Substitutions in a minibinder designed against 6,7-dimethyl-8-ribityllumazine synthase

The target surface covered by the binder comprised the exposed side of a helix near the N-terminus, part of a later helix, and an adjoining stretch of loop and short strands. The target was 6,7-dimethyl-8-ribityllumazine synthase from Chloroflexota, possibly a single domain of the protein. All structures and outcomes described here came from computation, and no affinity was measured.

Target sequence: MTGQEKGIGLSVGIVVAQFNKDITERLLDGAIASLGSTGVSQDDITIVWVPGTFEIPSTTNIMAISKKFDALICLGAVIKGDTDHDKYISYSASGGIAKIAINNNLPIIFGILTTDNIEQAYQRCGGRDSKYIATPRGTEKPSDDVNVKDVAVGNVGFNAGLDAVHMANVFKSINSL

Starting sequence of the 70-residue binder: MRRILQARDRRGRPWTAVLRRDDGEPVVSLYVPVPNFVRVEVHAPEIVDALERAAREGRDLPPALAEALR

Co-folded model of the target and the binder:
Amino acid sequence: MTGQEKGIGLSVGIVVAQFNKDITERLLDGAIASLGSTGVSQDDITIVWVPGTFEIPSTTNIMAISKKFDALICLGAVIKGDTDHDKYISYSASGGIAKIAINNNLPIIFGILTTDNIEQAYQRCGGRDSKYIATPRGTEKPSDDVNVKDVAVGNVGFNAGLDAVHMANVFKSINSL
Amino acid sequence: MRRILQARDRRGRPWTAVLRRDDGEPVVSLYVPVPNFVRVEVHAPEIVDALERAAREGRDLPPALAEALR
């Protein structure tokens, strides 16, 4: 799914939480990969690390108000049992991010995992021991051998990058009506 | 620090890699937009160096990785 060339000229900001860093680094890898695949320049990607998911909304708001970005992406991982306030943190971030997006007329992609355990989180960021099971295609029509959608869907950050470019272009189209 | 590497293989297909270090060890996530997008995570310095050179020089993917992606 490449939105080939659709990302050229876009500026994208990413706010990523350090808490559960093994997971969020994988989310970030995916987001940067998909942004790059659509033509977003590495120089137009701004990455801001924050301590945890609770700090994402306030940081995101500062970035949104700056008017420097065509879209923002929020990356984090909240795993049940990590803190006494897991559910509260996730709901607070979700509501805050949605309000910031509406108030600034800016696409802000929610790429924050909320899972019951760490294995579910790894499965949604490309796997703990991510190992490509390549299909040995000796033919020119590789078709039912690997479910690439599972790999692409298996990284929420990758999808978030695609969504950021998509929504930036949707907003541009709407604004040009 | 992450680096985006982009190049084309011999068939002209674009590929994108994100390189980083995890406690000093190189990690690469490789995405190739063929009919099936695939992700490869490689923890070998020689693969990362080869990918970085290929991206800089516009050359094909390393043979072992190219075969795995066929």
């Amino acid at each position: 799914m490449t939105g080939q060339e659709k990302g050229i000229g876009l500026s994208v900001g990413i706010v990523v939480a350090q808490f559960n860093k093994d997971i969020t680094e994988r989310l970030l890898d995916g987001a940067i990969a998909s942004l790059g695949s659509t033509g977003v320049s590495q120089d137009d990607i701004t990455i801001v690390w924050v301590p945890g998911t609770f700090e994402i909304p306030s940081t995101t708001n500062i970035m949104a108000i700056s008017k420097k970005f065509d879209a923002l992406i929020c990356l984090g991982a909240v795993i049940k049992g990590d803190t006494d306030h897991d559910k509260y943190i996730s709901y607070s971030a979700s509501g805050g991010i949605a309000k910031i997006a509406i108030n600034n007329n800016l696409p802000i992609i929610f790429g924050i995992l909320t899972t019951d355990n760490i294995e579910q989180a790894y499965q949604r960021c490309g796997g703990r021991d991510s190992k490509y099971i390549a299909t040995p295609r000796g033919t020119e029509k590789p078709s039912d051998d690997v479910n690439v959608k599972d790999v692409a869907v298996g990284n929420v950050g990758f999808n978030a990058g695609l969504d950021a470019v998509h929504m930036a272009n949707v907003f541009k189209s709407i604004n040009s009506l | 620090m992450r680096r985006i590497l982009q190049a084309r293989d011999r068939r002209g297909r674009p590929w994108t890699a994100v390189l980083r270090r995890d406690d000093g060890e190189p990690v690469v996530s490789l995405y190739v937009p063929v009919p099936n997008f695939v992700r490869v995570e490689v923890h070998a310095p020689e693969i990362v160096d080869a990918l970085e050179r290929a991206a800089r020089e516009g050359r094909d993917l390393p043979p072992a990785l190219a075969e795995a992606l066929r």

Each variant was made from the working design, meaning the best design up to that point, and was compared with it. All substitutions were in the binder. The starting design could not be placed on the target with confidence.

R3K+R20Y+V40E was predicted to weaken binding. It altered the binder's first, second and fourth strands, removing a positive charge and adding a negative one. Neither this variant nor its parent had a reliable pose, so no contact could explain the result, and the starting design was retained.

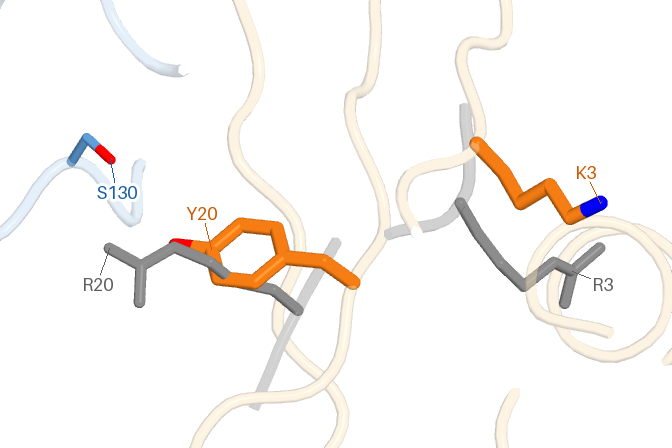
R20Y and R3K near target S130, with the earlier binder overlaid on the new pose, old side chains in gray, new ones in orange and target residues in blue. Dashes in these pictures mark polar contacts in a single prediction; some don't hold up in repeat predictions, and the text doesn't count them.

Predicted engagement of the target by the R20N variant waned. A long, positive side chain on the second strand became short and neutral. Arginine may have been the better partner for acidic target residues, but with both poses uncertain this remained conjecture. The variant was dropped.

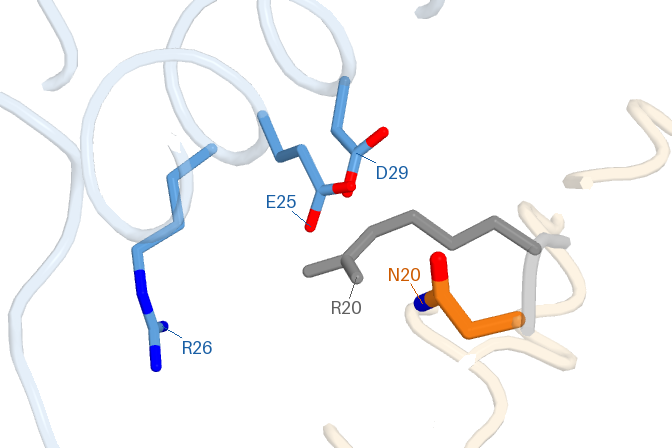
R20N with target E25, R26 and D29.

After R2W+R20Q+V38I, the binder was predicted to bind more loosely. Two arginines were lost, one in the N-terminal loop and one on the second strand, while a fourth-strand valine grew slightly. Again there was no dependable pose to interpret, and the starting design stayed in place.

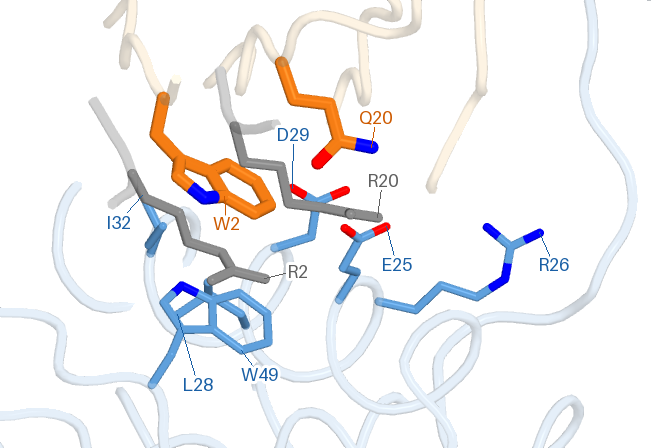
R2W and R20Q with target E25, R26, L28, D29, I32 and W49.

Incorporating V34G+V38A+A66R boosted predicted affinity, and this variant became the working design. None of the new residues touched the target consistently. Glycine in the loop and a smaller side chain on the fourth strand may have let the binder settle against the target, but their effects could not be separated from each other or from that of the arginine on the second helix.

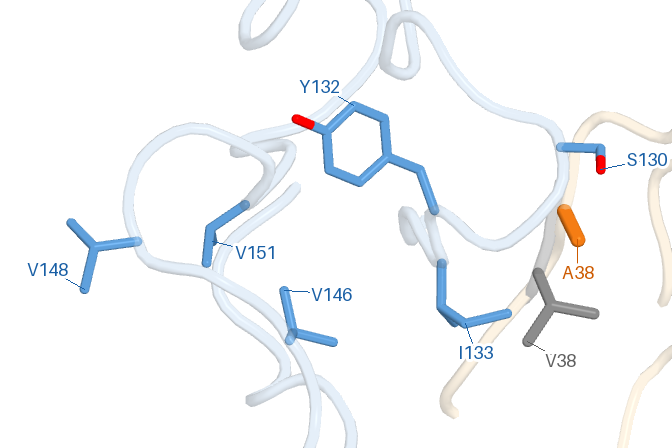
V38A with target S130, Y132, I133 and V151 among the surrounding residues.

D22S left predicted binding about as it was. Neither aspartate nor serine at this second-strand position had a stable contact with the target. Elsewhere, a hydrogen bond from binder S29 to target D29 disappeared, apparently at little cost. The substitution was not kept.

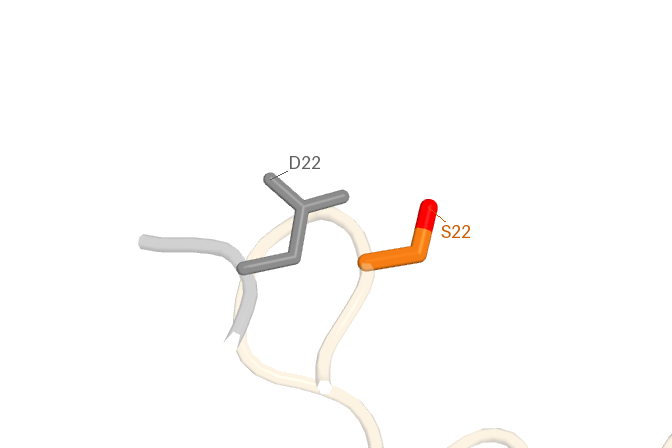
D22S, with no target residue near enough to be drawn.

Modelled engagement by the P14L variant declined. The proline, on the second strand, had grazed target Q4, whereas leucine grazed target S37 in a shifted pose. Binder I4 lost its packing against target G36, and the bond from binder S29 to target D29 broke. Like charges also approached, binder R20 nearing target R26 and binder D22 nearing target D22. The proline may therefore have mattered through the shape it gave the strand, and it was retained.

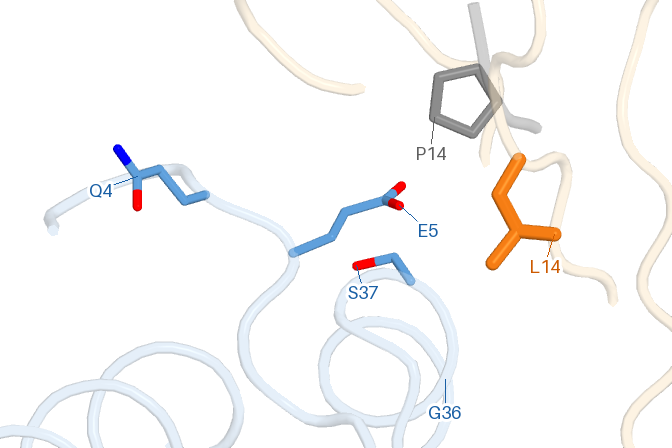
P14L with target Q4, E5, G36 and S37.

After T16M+V18M+Y31L, the binder was expected to bind far more loosely. On the second strand, binder T16 had rested against target A33, and binder V18 against target I32 and A33. On the third, binder Y31 had met target A33 and F158. The variant had no credible pose and was discarded. Two long methionines may have crowded a helix face suited to compact side chains, or the lost aromatic ring may have been responsible.

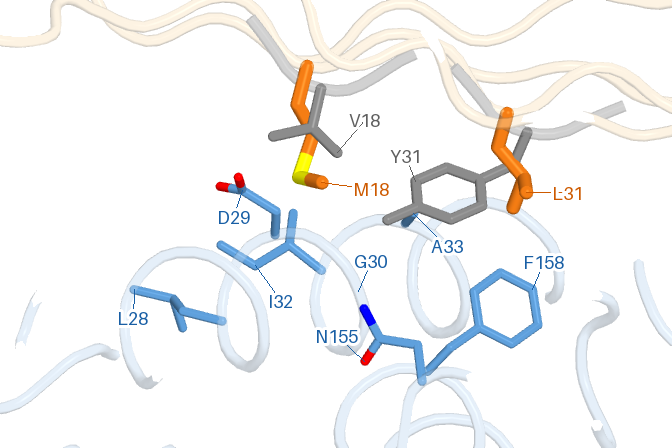
Y31L and V18M, overlaid on the earlier pose, with target D29, I32, A33 and F158 among the residues drawn.

Incorporating P35K greatly raised predicted affinity, giving a new working design. Neither residue at this loop position made a lasting target contact, but the pose moved. Binder F37 gained packing against target G30 and A33, while binder Y31 moved from target A33 to S37 and binder S29 lost its bond to target D29. Removing the rigid proline plausibly freed the loop to lay the phenylalanine on the helix, where glycine and alanine left room for a ring.

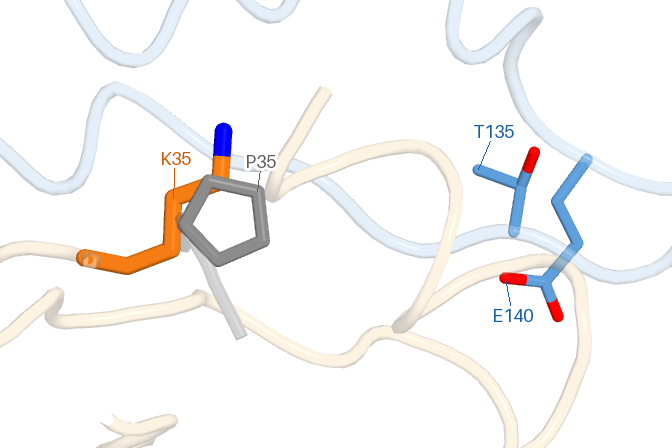
P35K with target T135 and E140.

Q6H+R20P+Y31I was expected to weaken binding severely. Binder Q6, on the first strand, had hydrogen-bonded to the backbone of target G36. Binder R20 had packed against target D29 and formed a salt bridge with it, and binder Y31 had contacted target S37 and F158. The variant could not be positioned confidently and was set aside. Proline, which lacks a backbone amide hydrogen, may also have disrupted the strand, although no single substitution could be blamed.

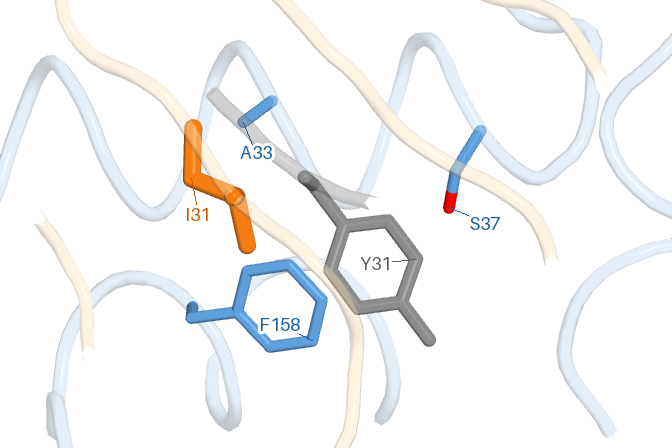
Y31I with target A33, S37 and F158.

Predicted engagement by the V40E variant fell sharply. Valine on the fourth strand had packed against target Y132. Glutamate instead formed a salt bridge with target R26 in a displaced pose, and binder F37 lost its contacts with target G30, A33 and F158. The new charge pair seemed a poor exchange for nonpolar packing at two sites, and valine was kept.

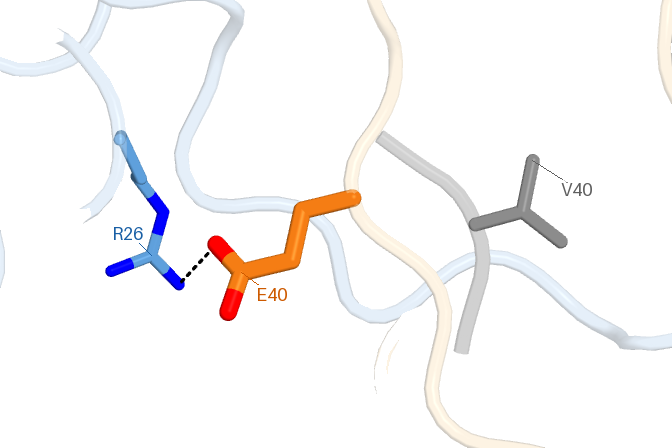
V40E with target R26, the earlier binder overlaid on the new pose.

After A68E, the binder was predicted to hold the target less tightly. Alanine on the second helix had also lain against target Y132, but glutamate found no regular partner. As the pose shifted, binder V40 left target Y132, binder F37 left target A33, and the D22 residues of the two chains drew close. A larger, charged side chain appeared ill suited to the space beside the tyrosine, so the working design was unchanged.

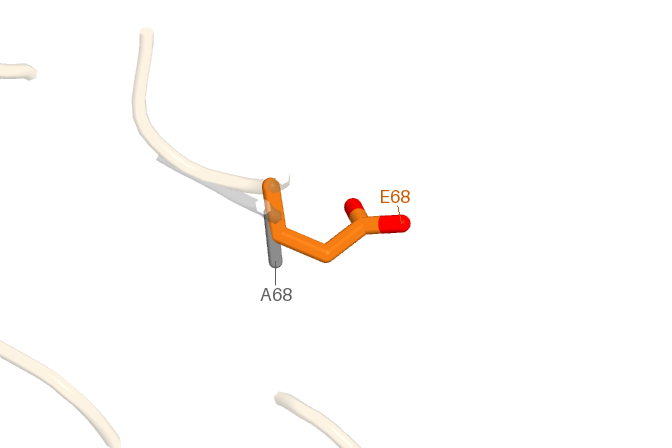
A68E, with the earlier binder overlaid on the new pose and no target residue within drawing range.

Incorporating K35R increased predicted affinity, and it was carried forward. Like lysine, arginine had no persistent contact with the target. Two hydrogen bonds appeared elsewhere, from binder E41 to target S130 and from the backbone of binder A64 to target T139. The benefit thus seemed indirect, and the contacts did not reveal why arginine was preferred.

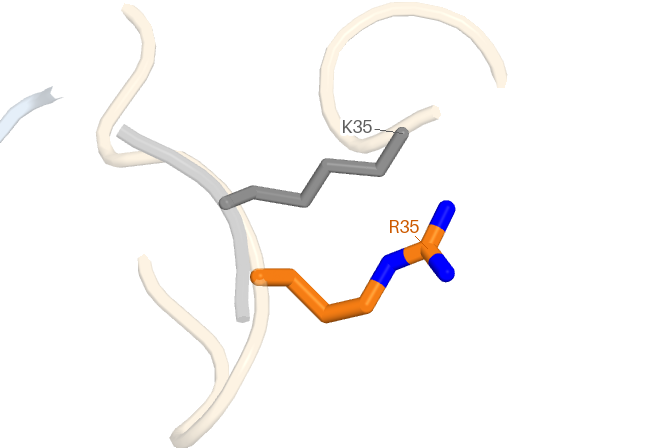
K35R, with no target residue close enough to appear.

N36M+V42D+H43P weakened modelled binding substantially. Methionine reached target G154 from a loop position where asparagine had only brushed target K131 and K149. Binder V42, on the fourth strand, had lightly touched target A134, and binder H43, in the following loop, had packed against target I133 and shared a backbone hydrogen bond with target A134. Their replacements merely skimmed target T135. In the altered pose, binder I47 gained contact with target P136, but the links from binder R39, V40 and E41 to target K131, Y132 and S130, respectively, were lost. Proline and aspartate may have unzipped the pairing between binder and target strands, though neither was tested alone. The variant was dropped.

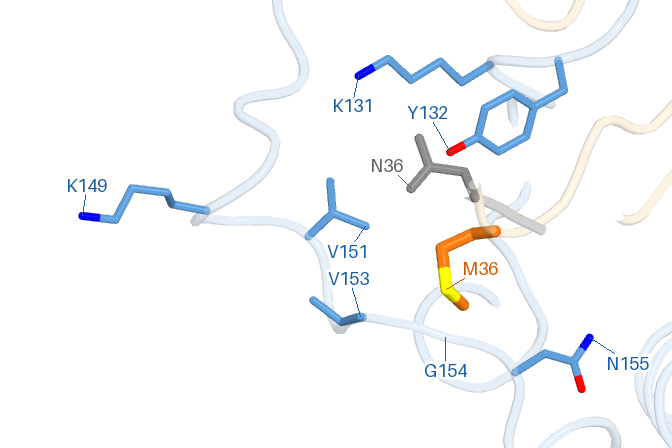
N36M with target K131, K149, G154 and neighboring residues.

Computed engagement by the T16V+Y31F+V42D variant diminished markedly. Binder position 16 went from contacting target G36 and S37 to contacting A33 and S37, and position 42 lost its slight touch on target A134. Binder F31 spread across target D29, G30, A33, N155 and F158, while binder V18 and S29 gained contacts with target D29 in the shifted pose. However, binder F37 lost target G30 and A33, and binder R39 lost a hydrogen bond to target S130. The new ring may have competed with binder F37 for one patch, although V42D, shared with the preceding variant, was also a possible cause. None of the three was adopted.

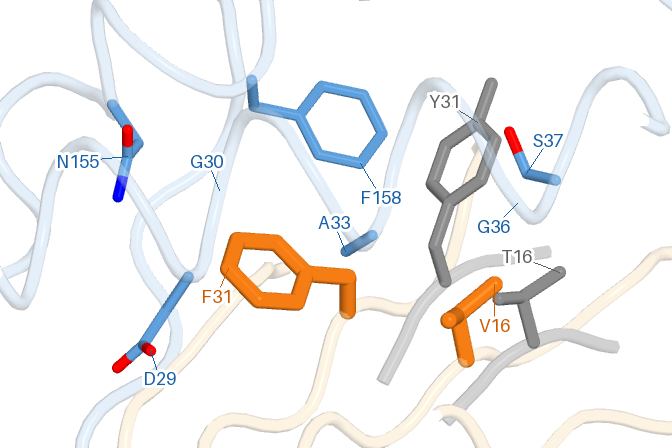
Y31F and T16V with target D29, G30, A33, G36, S37, N155 and F158.

After F37V, the binder was expected to bind much more weakly. From its loop, phenylalanine had covered target G30, A33, N155 and F158, whereas valine maintained no contact. The pose changed, separating binder Y31 from target S37 and breaking the hydrogen bonds from binder R39 to target K131 and binder E41 to target S130. Valine was presumably too short to fill a patch that anchored the wider interface, and phenylalanine was retained.

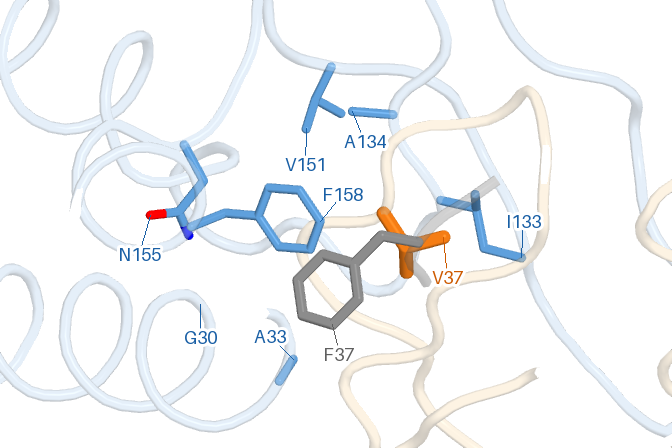
F37V with target G30, A33, N155 and F158 among the residues drawn.

Incorporating P33A reduced predicted affinity. This loop proline had made only glancing contact with target Q4, which alanine did not sustain. Binder R39 gained packing against target R26, and binder E67 lost its contact with target T139. These small changes did not clearly explain the result, though the proline may have helped shape the loop. It was kept.

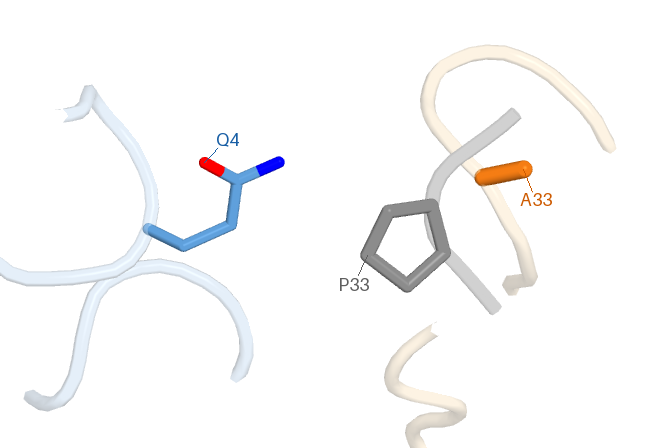
P33A with target Q4.

The best design overall carried V34G+P35R+V38A+A66R. It had a confidently modelled interface and was predicted to bind far better than the starting design.

Final binder sequence: MRRILQARDRRGRPWTAVLRRDDGEPVVSLYVPGRNFARVEVHAPEIVDALERAAREGRDLPPALREALR

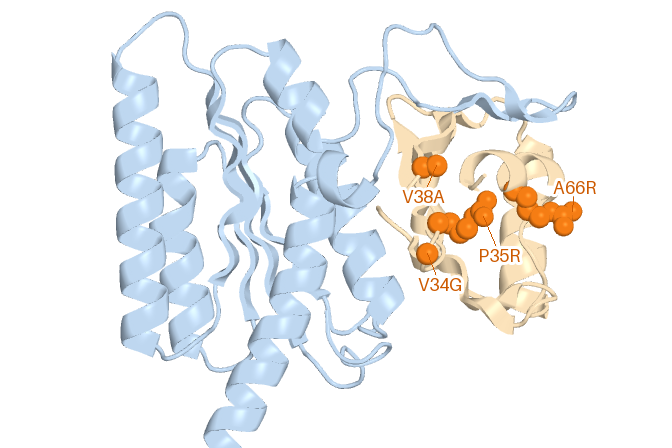
The complete final complex, with the target in pale blue, the binder in pale orange and side chains that differ from the start as orange spheres.

The predictions favored a large aromatic side chain at binder position 37, over target G30, A33, N155 and F158, and small nonpolar residues around target Y132, supplied by binder A38, V40 and A68. Single substitutions supported this at positions 37, 40 and 68. They also favored arginine or lysine over proline at position 35, while preferring proline at 14 and 33. The favored model paired the backbones of binder R39, E41 and H43 with target K131, Y132 and A134, with binder E41 also bonding to target S130.

Along the target's N-terminal helix, the model placed compact binder residues I4, T16 and V18 over target I32 to S37, with binder Y31 beside them and binder Q6 bonded to the backbone of target G36. Binder R2 and R20 countered the negative charge of target D29, with binder R2 also reaching target E25. These preferences were less certain, resting on modelled contacts, combined substitutions or uncertain poses. The predictions argued against acidic residues beside target Y132, against shrinking binder F37 and, more tentatively, against proline at binder positions 20 and 43, aspartate at 42 or long side chains at 16 and 18.